Tuning a minibinder against XkdH

The target was the phage-like element PBSX protein XkdH, from Bacillota: MSYEKLLTHECDIYHLKTKFNDDSGFGIPAEDRQEEYYYEEVPDVKATKCYFVSKSQSIVQGEPNTEVVEAWLVHFFLTEDIRTNSKVIWDGVAYKTQKPRKIRNHHQEVVLIRRDNL

The starting design was a 94-residue minibinder: GYFELYEYDEEDDATLYVEIVEYDDGTGRYLLNYENYGNKIFLDIKAYDDEGNGLFSVIYRPTDDPDDYDNYIKATIPRDDALELILEELAFVQ

This is the structural model for those sequences.
Amino acid sequence: MSYEKLLTHECDIYHLKTKFNDDSGFGIPAEDRQEEYYYEEVPDVKATKCYFVSKSQSIVQGEPNTEVVEAWLVHFFLTEDIRTNSKVIWDGVAYKTQKPRKIRNHHQEVVLIRRDNL
Amino acid sequence: GYFELYEYDEEDDATLYVEIVEYDDGTGRYLLNYENYGNKIFLDIKAYDDEGNGLFSVIYRPTDDPDDYDNYIKATIPRDDALELILEELAFVQ
Repeated sequence: MSYEKLLTHECDIYHLKTKFNDDSGFGIPAEDRQEEYYYEEVPDVKATKCYFVSKSQSIVQGEPNTEVVEAWLVHFFLTEDIRTNSKVIWDGVAYKTQKPRKIRNHHQEVVLIRRDNL
Repeated sequence: GYFELYEYDEEDDATLYVEIVEYDDGTGRYLLNYENYGNKIFLDIKAYDDEGNGLFSVIYRPTDDPDDYDNYIKATIPRDDALELILEELAFVQ
């Protein structure tokens, strides 16, 4: 499909994973265990074709920190495994995905978010 | 050469426009616009070879939101790839 030839950018995708603190001490019931979220060091999807289309930035005034919120709209091929809260590394920069939107039976679009403290 | 196609589907309130133009000086333009308001399917391809060098500058918008003007892909591709893109996307929307 010629659309895929237009996806000239490349990124690595890491899916959000869950573990329980199984090394906890005696007597912790299962319902009291805390979930821990992490990403593996190896991508779940390596060298994924994509296209970072448009970037927006906003400044969120807060206490104690002011943040810069950077967002990209990104195109992916329809069958790529893109999930909410995945980590995406593009050009050495890490982003988090919002919920992917499938655009009919053609492709998917995902907003990627990066937050920096000033 | 010159090719032009216009179609309207009143059931979906959808328009299709295709234009393929090649000029004697080697320049050309390949256009596809599809607007289906009933199903919110929008596709816009504008491909130009303004220098006559066989390379087309393409702006491609396969979005469901026509007001999102920044949602486009830019590429520079050979003539045959630009034509293939138009024809494949045309088949996809029909």

All structures and binding outcomes here were predicted by computer, not measured.

The site joined the target's N-terminal helix (Ser2, Tyr3, Lys5, Leu6), a sheet face bearing Tyr51 and His75, and the stretch from Arg101 to Glu109. The binder covered it with strands, loops and a helix. Each round mutated the running best, initially the starting design.

Round 1 tried E89Y in the binder's helix, where Glu89 hydrogen-bonded to target His106. Introducing it was predicted to lower binding sharply. No reliable complex emerged; perhaps the bulky ring could not replace the carboxylate as a partner for histidine.

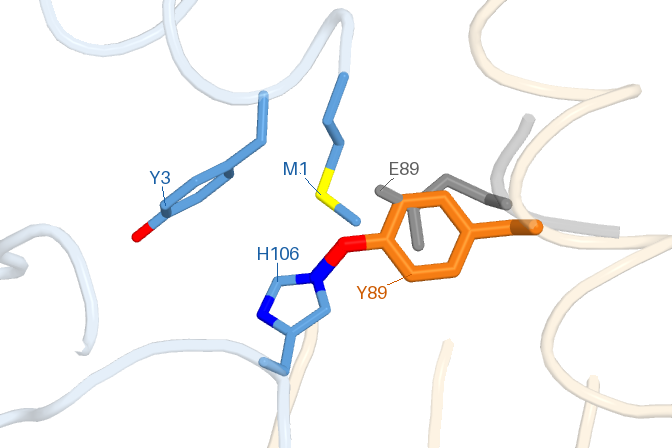
E89Y near target Met1, Tyr3 and His106, with the old side chain gray, the new one orange and target residues blue. In every panel, a dashed line is a polar contact in that particular model; some don't hold up in repeat predictions, and the text doesn't count them.

Round 2 made E88V next door, where Glu88 hydrogen-bonded to target Ser2, including its backbone. The modelled grip was far looser, and the binder's placement uncertain. A wholly nonpolar side chain may have suited this polar spot poorly.

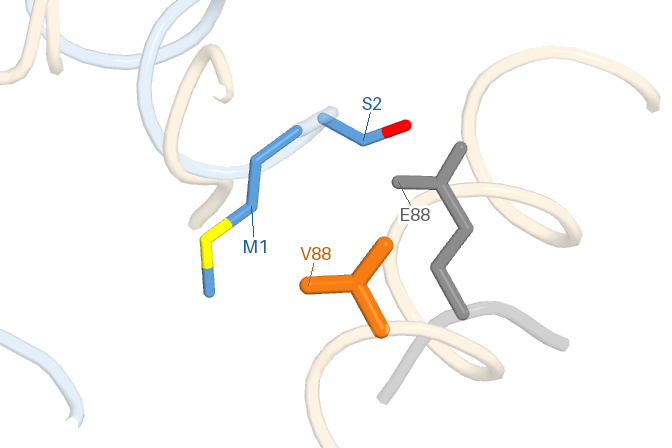
E88V laid onto the earlier pose, beside target Met1 and Ser2.

Round 3 tested Y60H on strand 5, where Tyr60 lay against target Tyr3 and Leu6 and hydrogen-bonded to His106. The variant was expected to associate less readily. Its contacts were unresolved, but a smaller, more polar ring plausibly covered this hydrophobic patch less well.

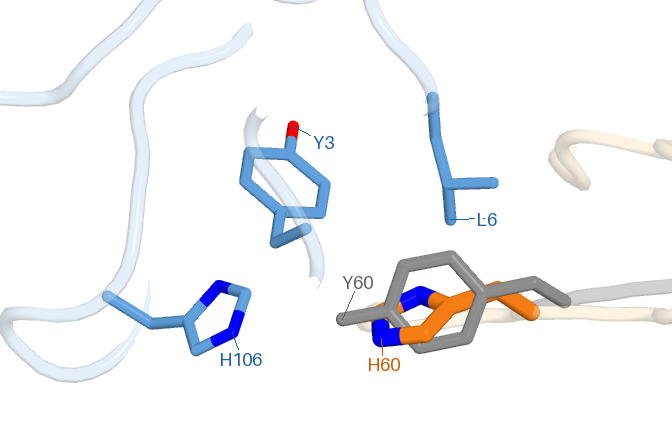
Y60H with target Tyr3, Leu6 and His106.

Round 4 brought Y72V to a loop residue that grazed target Tyr51 and Val53. It had little effect on predicted binding and was not kept. Valine grazed the same residues, suggesting that the ring had contributed little.

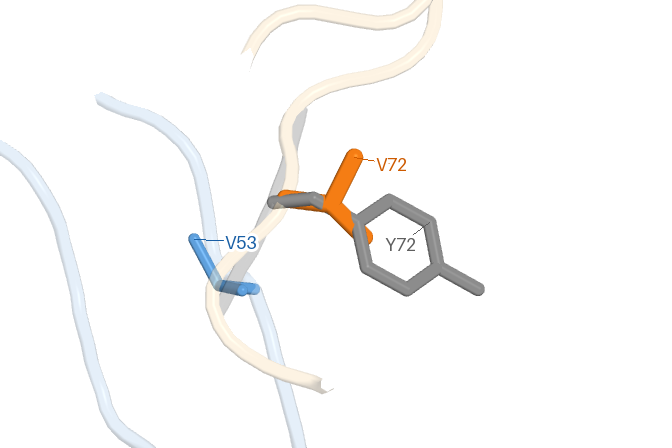
Y72V beside target Val53.

Round 5 placed L5E on strand 1, where leucine had no lasting contact with the target. Introducing it raised predicted binding, and the variant became the running best. Glu5 also stayed clear of the target, but binder Pro62 gained a backbone hydrogen bond to target Arg104, and binder Glu89 settled against target His106. Any benefit was presumably indirect.

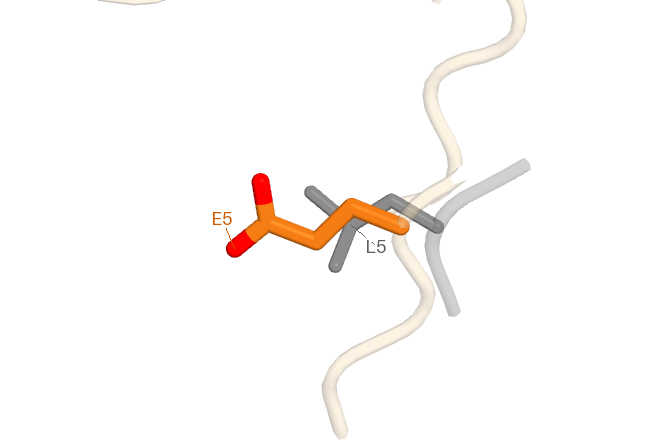
L5E, with no target residue near enough to draw.

Round 6 combined D68W/E88A. Loop residue Asp68 brushed target Leu73, while Glu88 hydrogen-bonded to target Ser2. The computed grip was much looser, with no dependable arrangement. Added bulk, lost polarity or both could have been responsible.

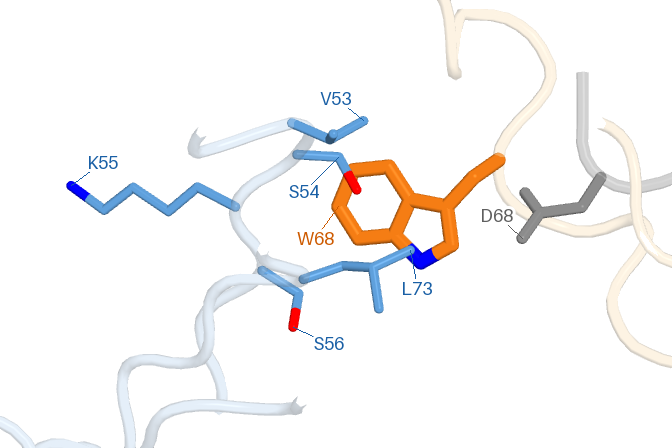
D68W laid onto the earlier pose, near target Val53 through Ser56 and Leu73.

Round 7 tried V93I at a helix position without persistent target contact. The variant was predicted to associate about as readily as the running best and was set aside. Isoleucine found no steady partner either, and the backbone bond from binder Pro62 to target Arg104 disappeared at no evident cost.

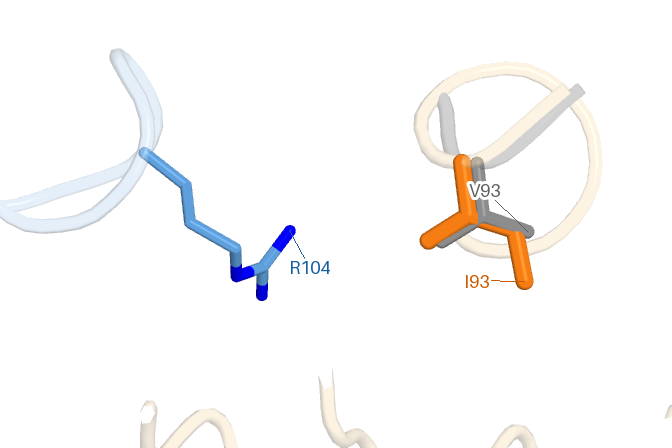
V93I near target Arg104.

Round 8 paired T27R/Y60F. Thr27, on strand 3, lay outside the interface, while Tyr60 met target Tyr3, Leu6 and His106. Together the mutations improved modelled binding, and both were carried forward. Arg27 made no stable contact; Phe60 lost the hydrogen bond but packed against all three target residues. The hydroxyl thus seemed dispensable, although neither mutation could be credited alone.

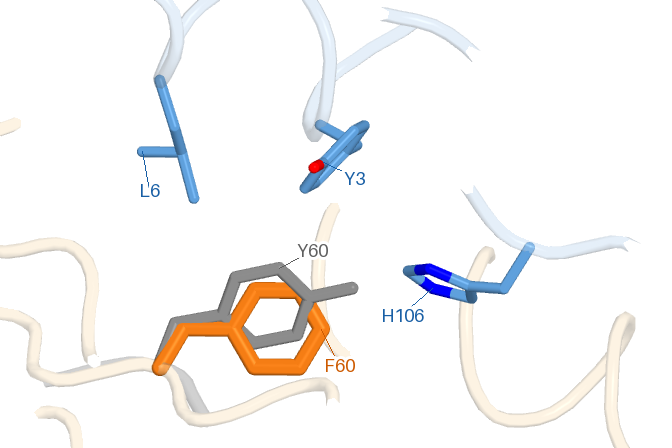
Y60F among target Tyr3, Leu6 and His106.

Round 9 made E88T, where Glu88 now rested against target Met1 and Ser2 and hydrogen-bonded to the Ser2 backbone. Predicted binding stayed about the same, and glutamate was retained. Threonine touched Ser2 without that bond, so the bond alone could hardly explain the valine result. Polarity may have mattered, though valine had been tested in an earlier design.

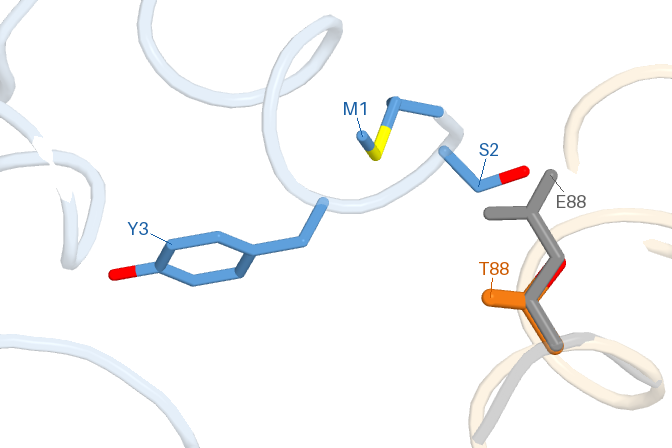
E88T beside target Met1, Ser2 and Tyr3.

Round 10 tested N39W/F60V. Loop residue Asn39 touched and hydrogen-bonded to target Arg104, and Phe60 covered target Tyr3, Leu6 and His106. The predicted grip was far looser, and no trustworthy complex formed. Valine may have underfilled the patch, or tryptophan may have crowded the arginine.

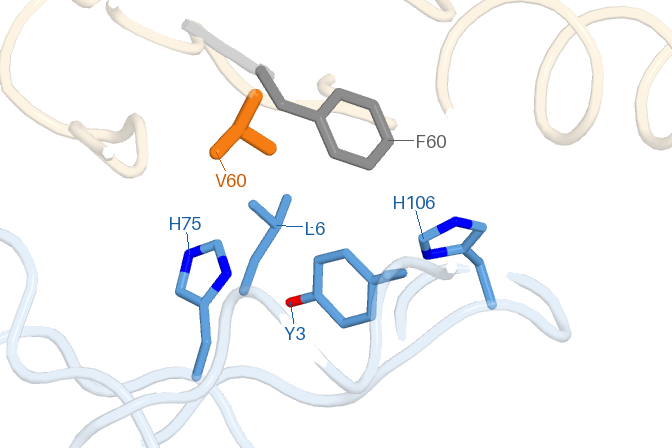
F60V with target Tyr3, Leu6, His75 and His106.

Round 11, F60L/E89M, replaced that same ring and the glutamate bonded to target His106. The variant was expected to associate much less readily, and its position was unsettled. Both mutations altered partners of the histidine, so the loss could not be assigned to either.

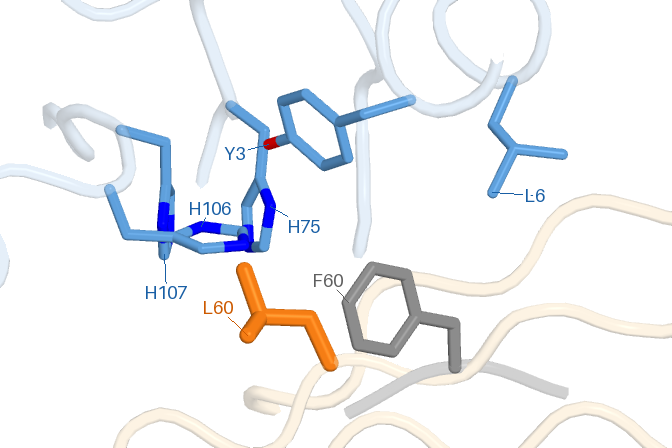
F60L laid onto the earlier pose, with target Tyr3, Leu6, His75, His106 and His107.

Round 12 introduced L85F in the helix, where Leu85 nestled against target Ser2 and Leu6. It greatly impaired computed binding. Phenylalanine kept those contacts and also reached target Tyr3, so the contacts did not explain the loss. The larger, stiffer side chain possibly fitted poorly between the helices.

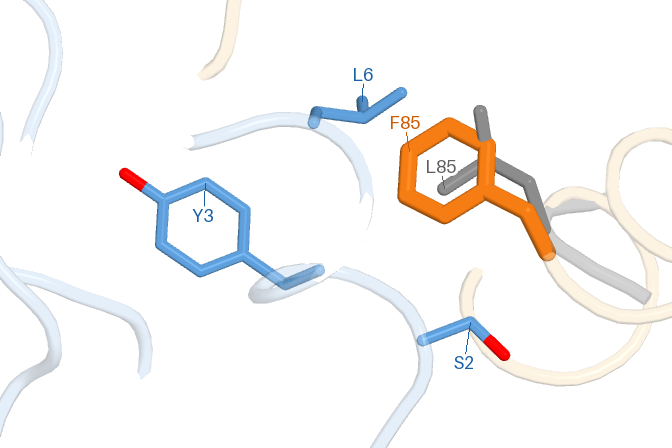
L85F against target Ser2, Tyr3 and Leu6.

Round 13 tried E84Q, at a helix glutamate hydrogen-bonded to target Ser2. Introducing it left predicted binding essentially intact, and the running best stood. Glutamine only skimmed Ser2, implying that this bond and charge mattered little.

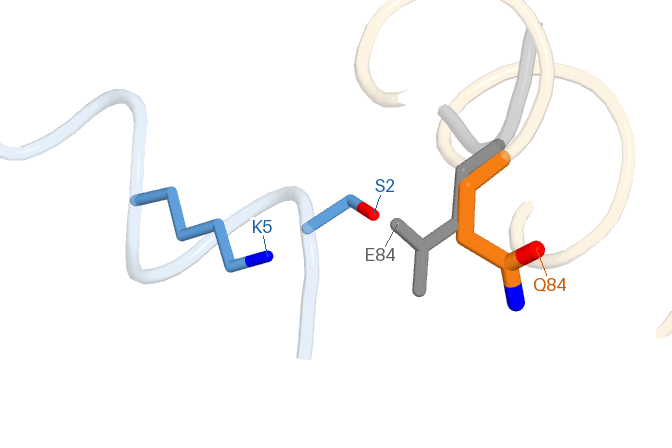
E84Q near target Ser2 and Lys5.

Round 14 combined D81H/E84W in the helix, replacing a salt bridge partner of target Lys5 and the same partner of Ser2. The modelled grip was far looser, with no clear docking position. Losing the acid opposite the lysine was a plausible cause, but so was tryptophan's bulk.

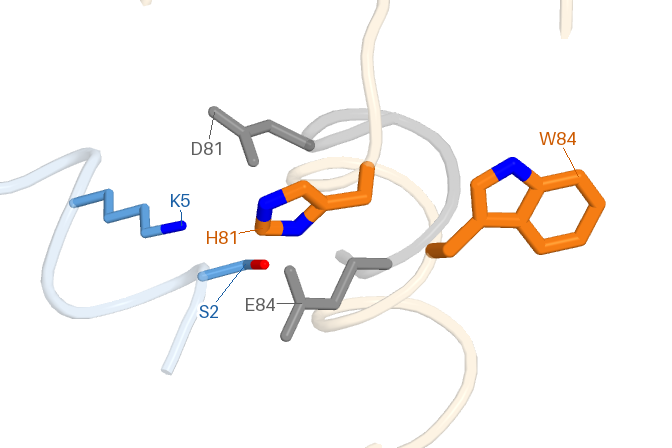
D81H/E84W laid onto the earlier pose, beside target Ser2 and Lys5.

Round 15 made N39Y/E88Y, where Asn39 engaged target Arg104 and Glu88 met target Met1 and Ser2. The variant was predicted to associate far less readily and could not be placed reliably. Either ring might have been too large for its polar site.

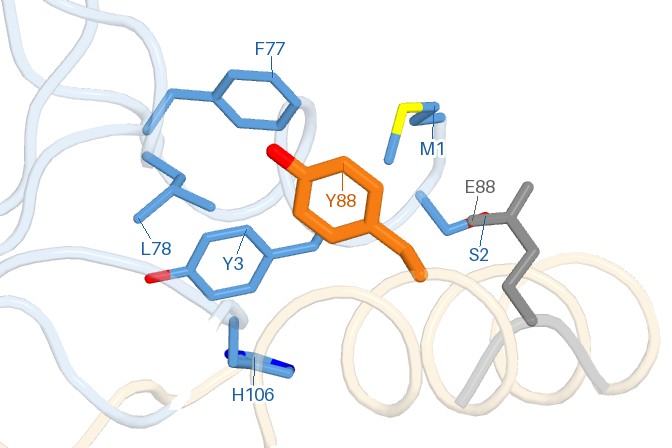
E88Y laid onto the earlier pose, with target Met1, Ser2, Tyr3, Phe77, Leu78 and His106.

Round 16 tested P62F on strand 5. Pro62 contacted target His75, His106 and His107, with a backbone hydrogen bond to His107. The mutation improved predicted binding and joined the running best. Phe62 lay against target Ile103, Arg104, His106 and His107, probably covering more of their nonpolar surface than proline could. Binder Lys40 gained a backbone hydrogen bond to target Arg104, and binder Asp64 shifted its packing from target Ile103 to Arg104. Binder Asp68, however, came near the like charge of target Glu109.

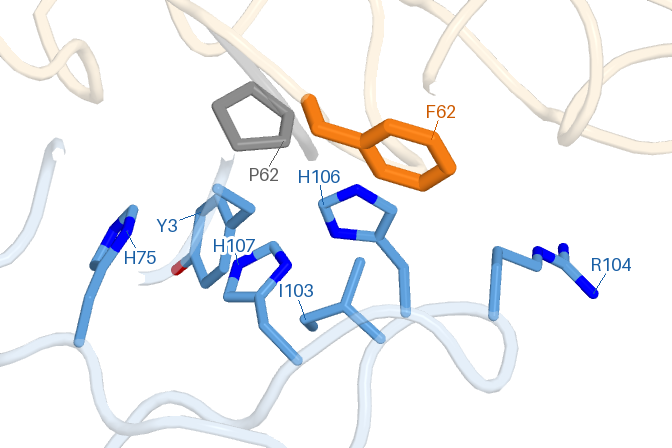
P62F with target Tyr3, His75, Ile103, Arg104, His106 and His107.

Round 17 paired D70L/F92W. Loop residue Asp70 scarcely reached target Val53, while helix residue Phe92 leaned on target His106. Introducing the pair lowered computed binding steeply and left the complex ill defined. The larger ring may have crowded the histidine, or the loop may have needed its aspartate.

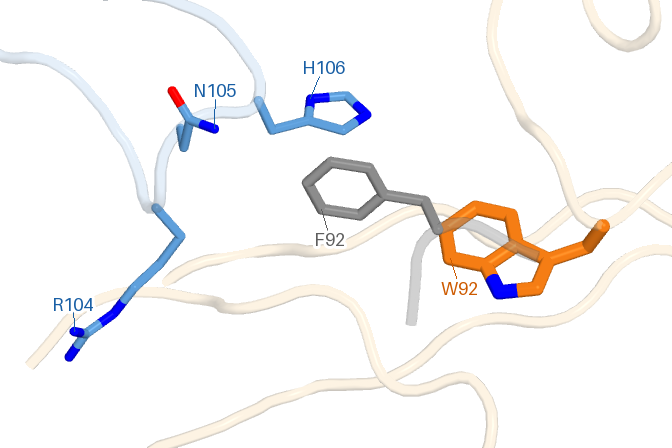
F92W laid onto the earlier pose, near target Arg104, Asn105 and His106.

The overall best design carried L5E/T27R/Y60F/P62F. It was predicted to bind far better than the start, with a confidently modelled interface.

Its sequence was: GYFEEYEYDEEDDATLYVEIVEYDDGRGRYLLNYENYGNKIFLDIKAYDDEGNGLFSVIFRFTDDPDDYDNYIKATIPRDDALELILEELAFVQ

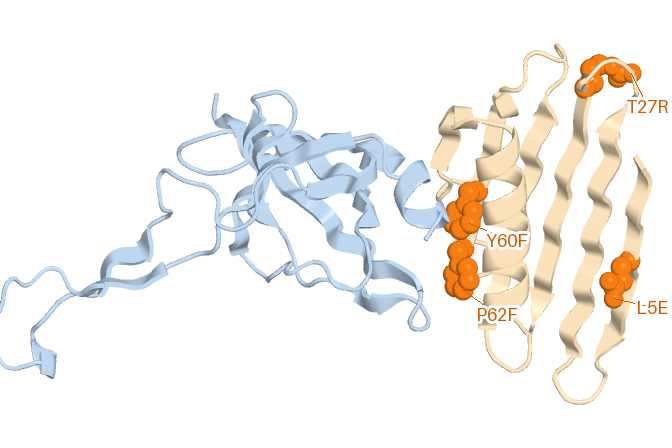
The final complex, with the target pale blue, the binder pale orange and side chains that differ from the start as orange spheres.

For this target, the predictions favored a hydrophobic center with phenylalanine at binder positions 60 and 62, the first over target Tyr3, Leu6 and His106, the second against the stretch from Ile103 to His107. Aliphatic binder residues Ile73, Ala75, Ile77 and Leu85 gathered around target Leu6, while binder Glu89 and Phe92 gave target His106 a polar partner and a ring.

Around that center, the favored design kept binder Asp81 opposite target Lys5 and binder Asp64 opposite target Arg101. Binder Asn71 hydrogen-bonded to target His75 and Glu109, and backbone bonds tied binder Asn39 and Lys40 to target Arg104 and binder Lys74 to target Tyr51, though none of these was tested alone. Binder position 88, beside target Ser2, accepted glutamate or threonine.

The predictions argued against histidine at binder position 60, phenylalanine at 85, valine at 88 and tyrosine at 89. Aliphatic residues at 60, loss of the acid at 81 or 89, and larger rings at 39, 68, 84, 88 or 92 also looked risky, though that evidence came mostly from paired mutations.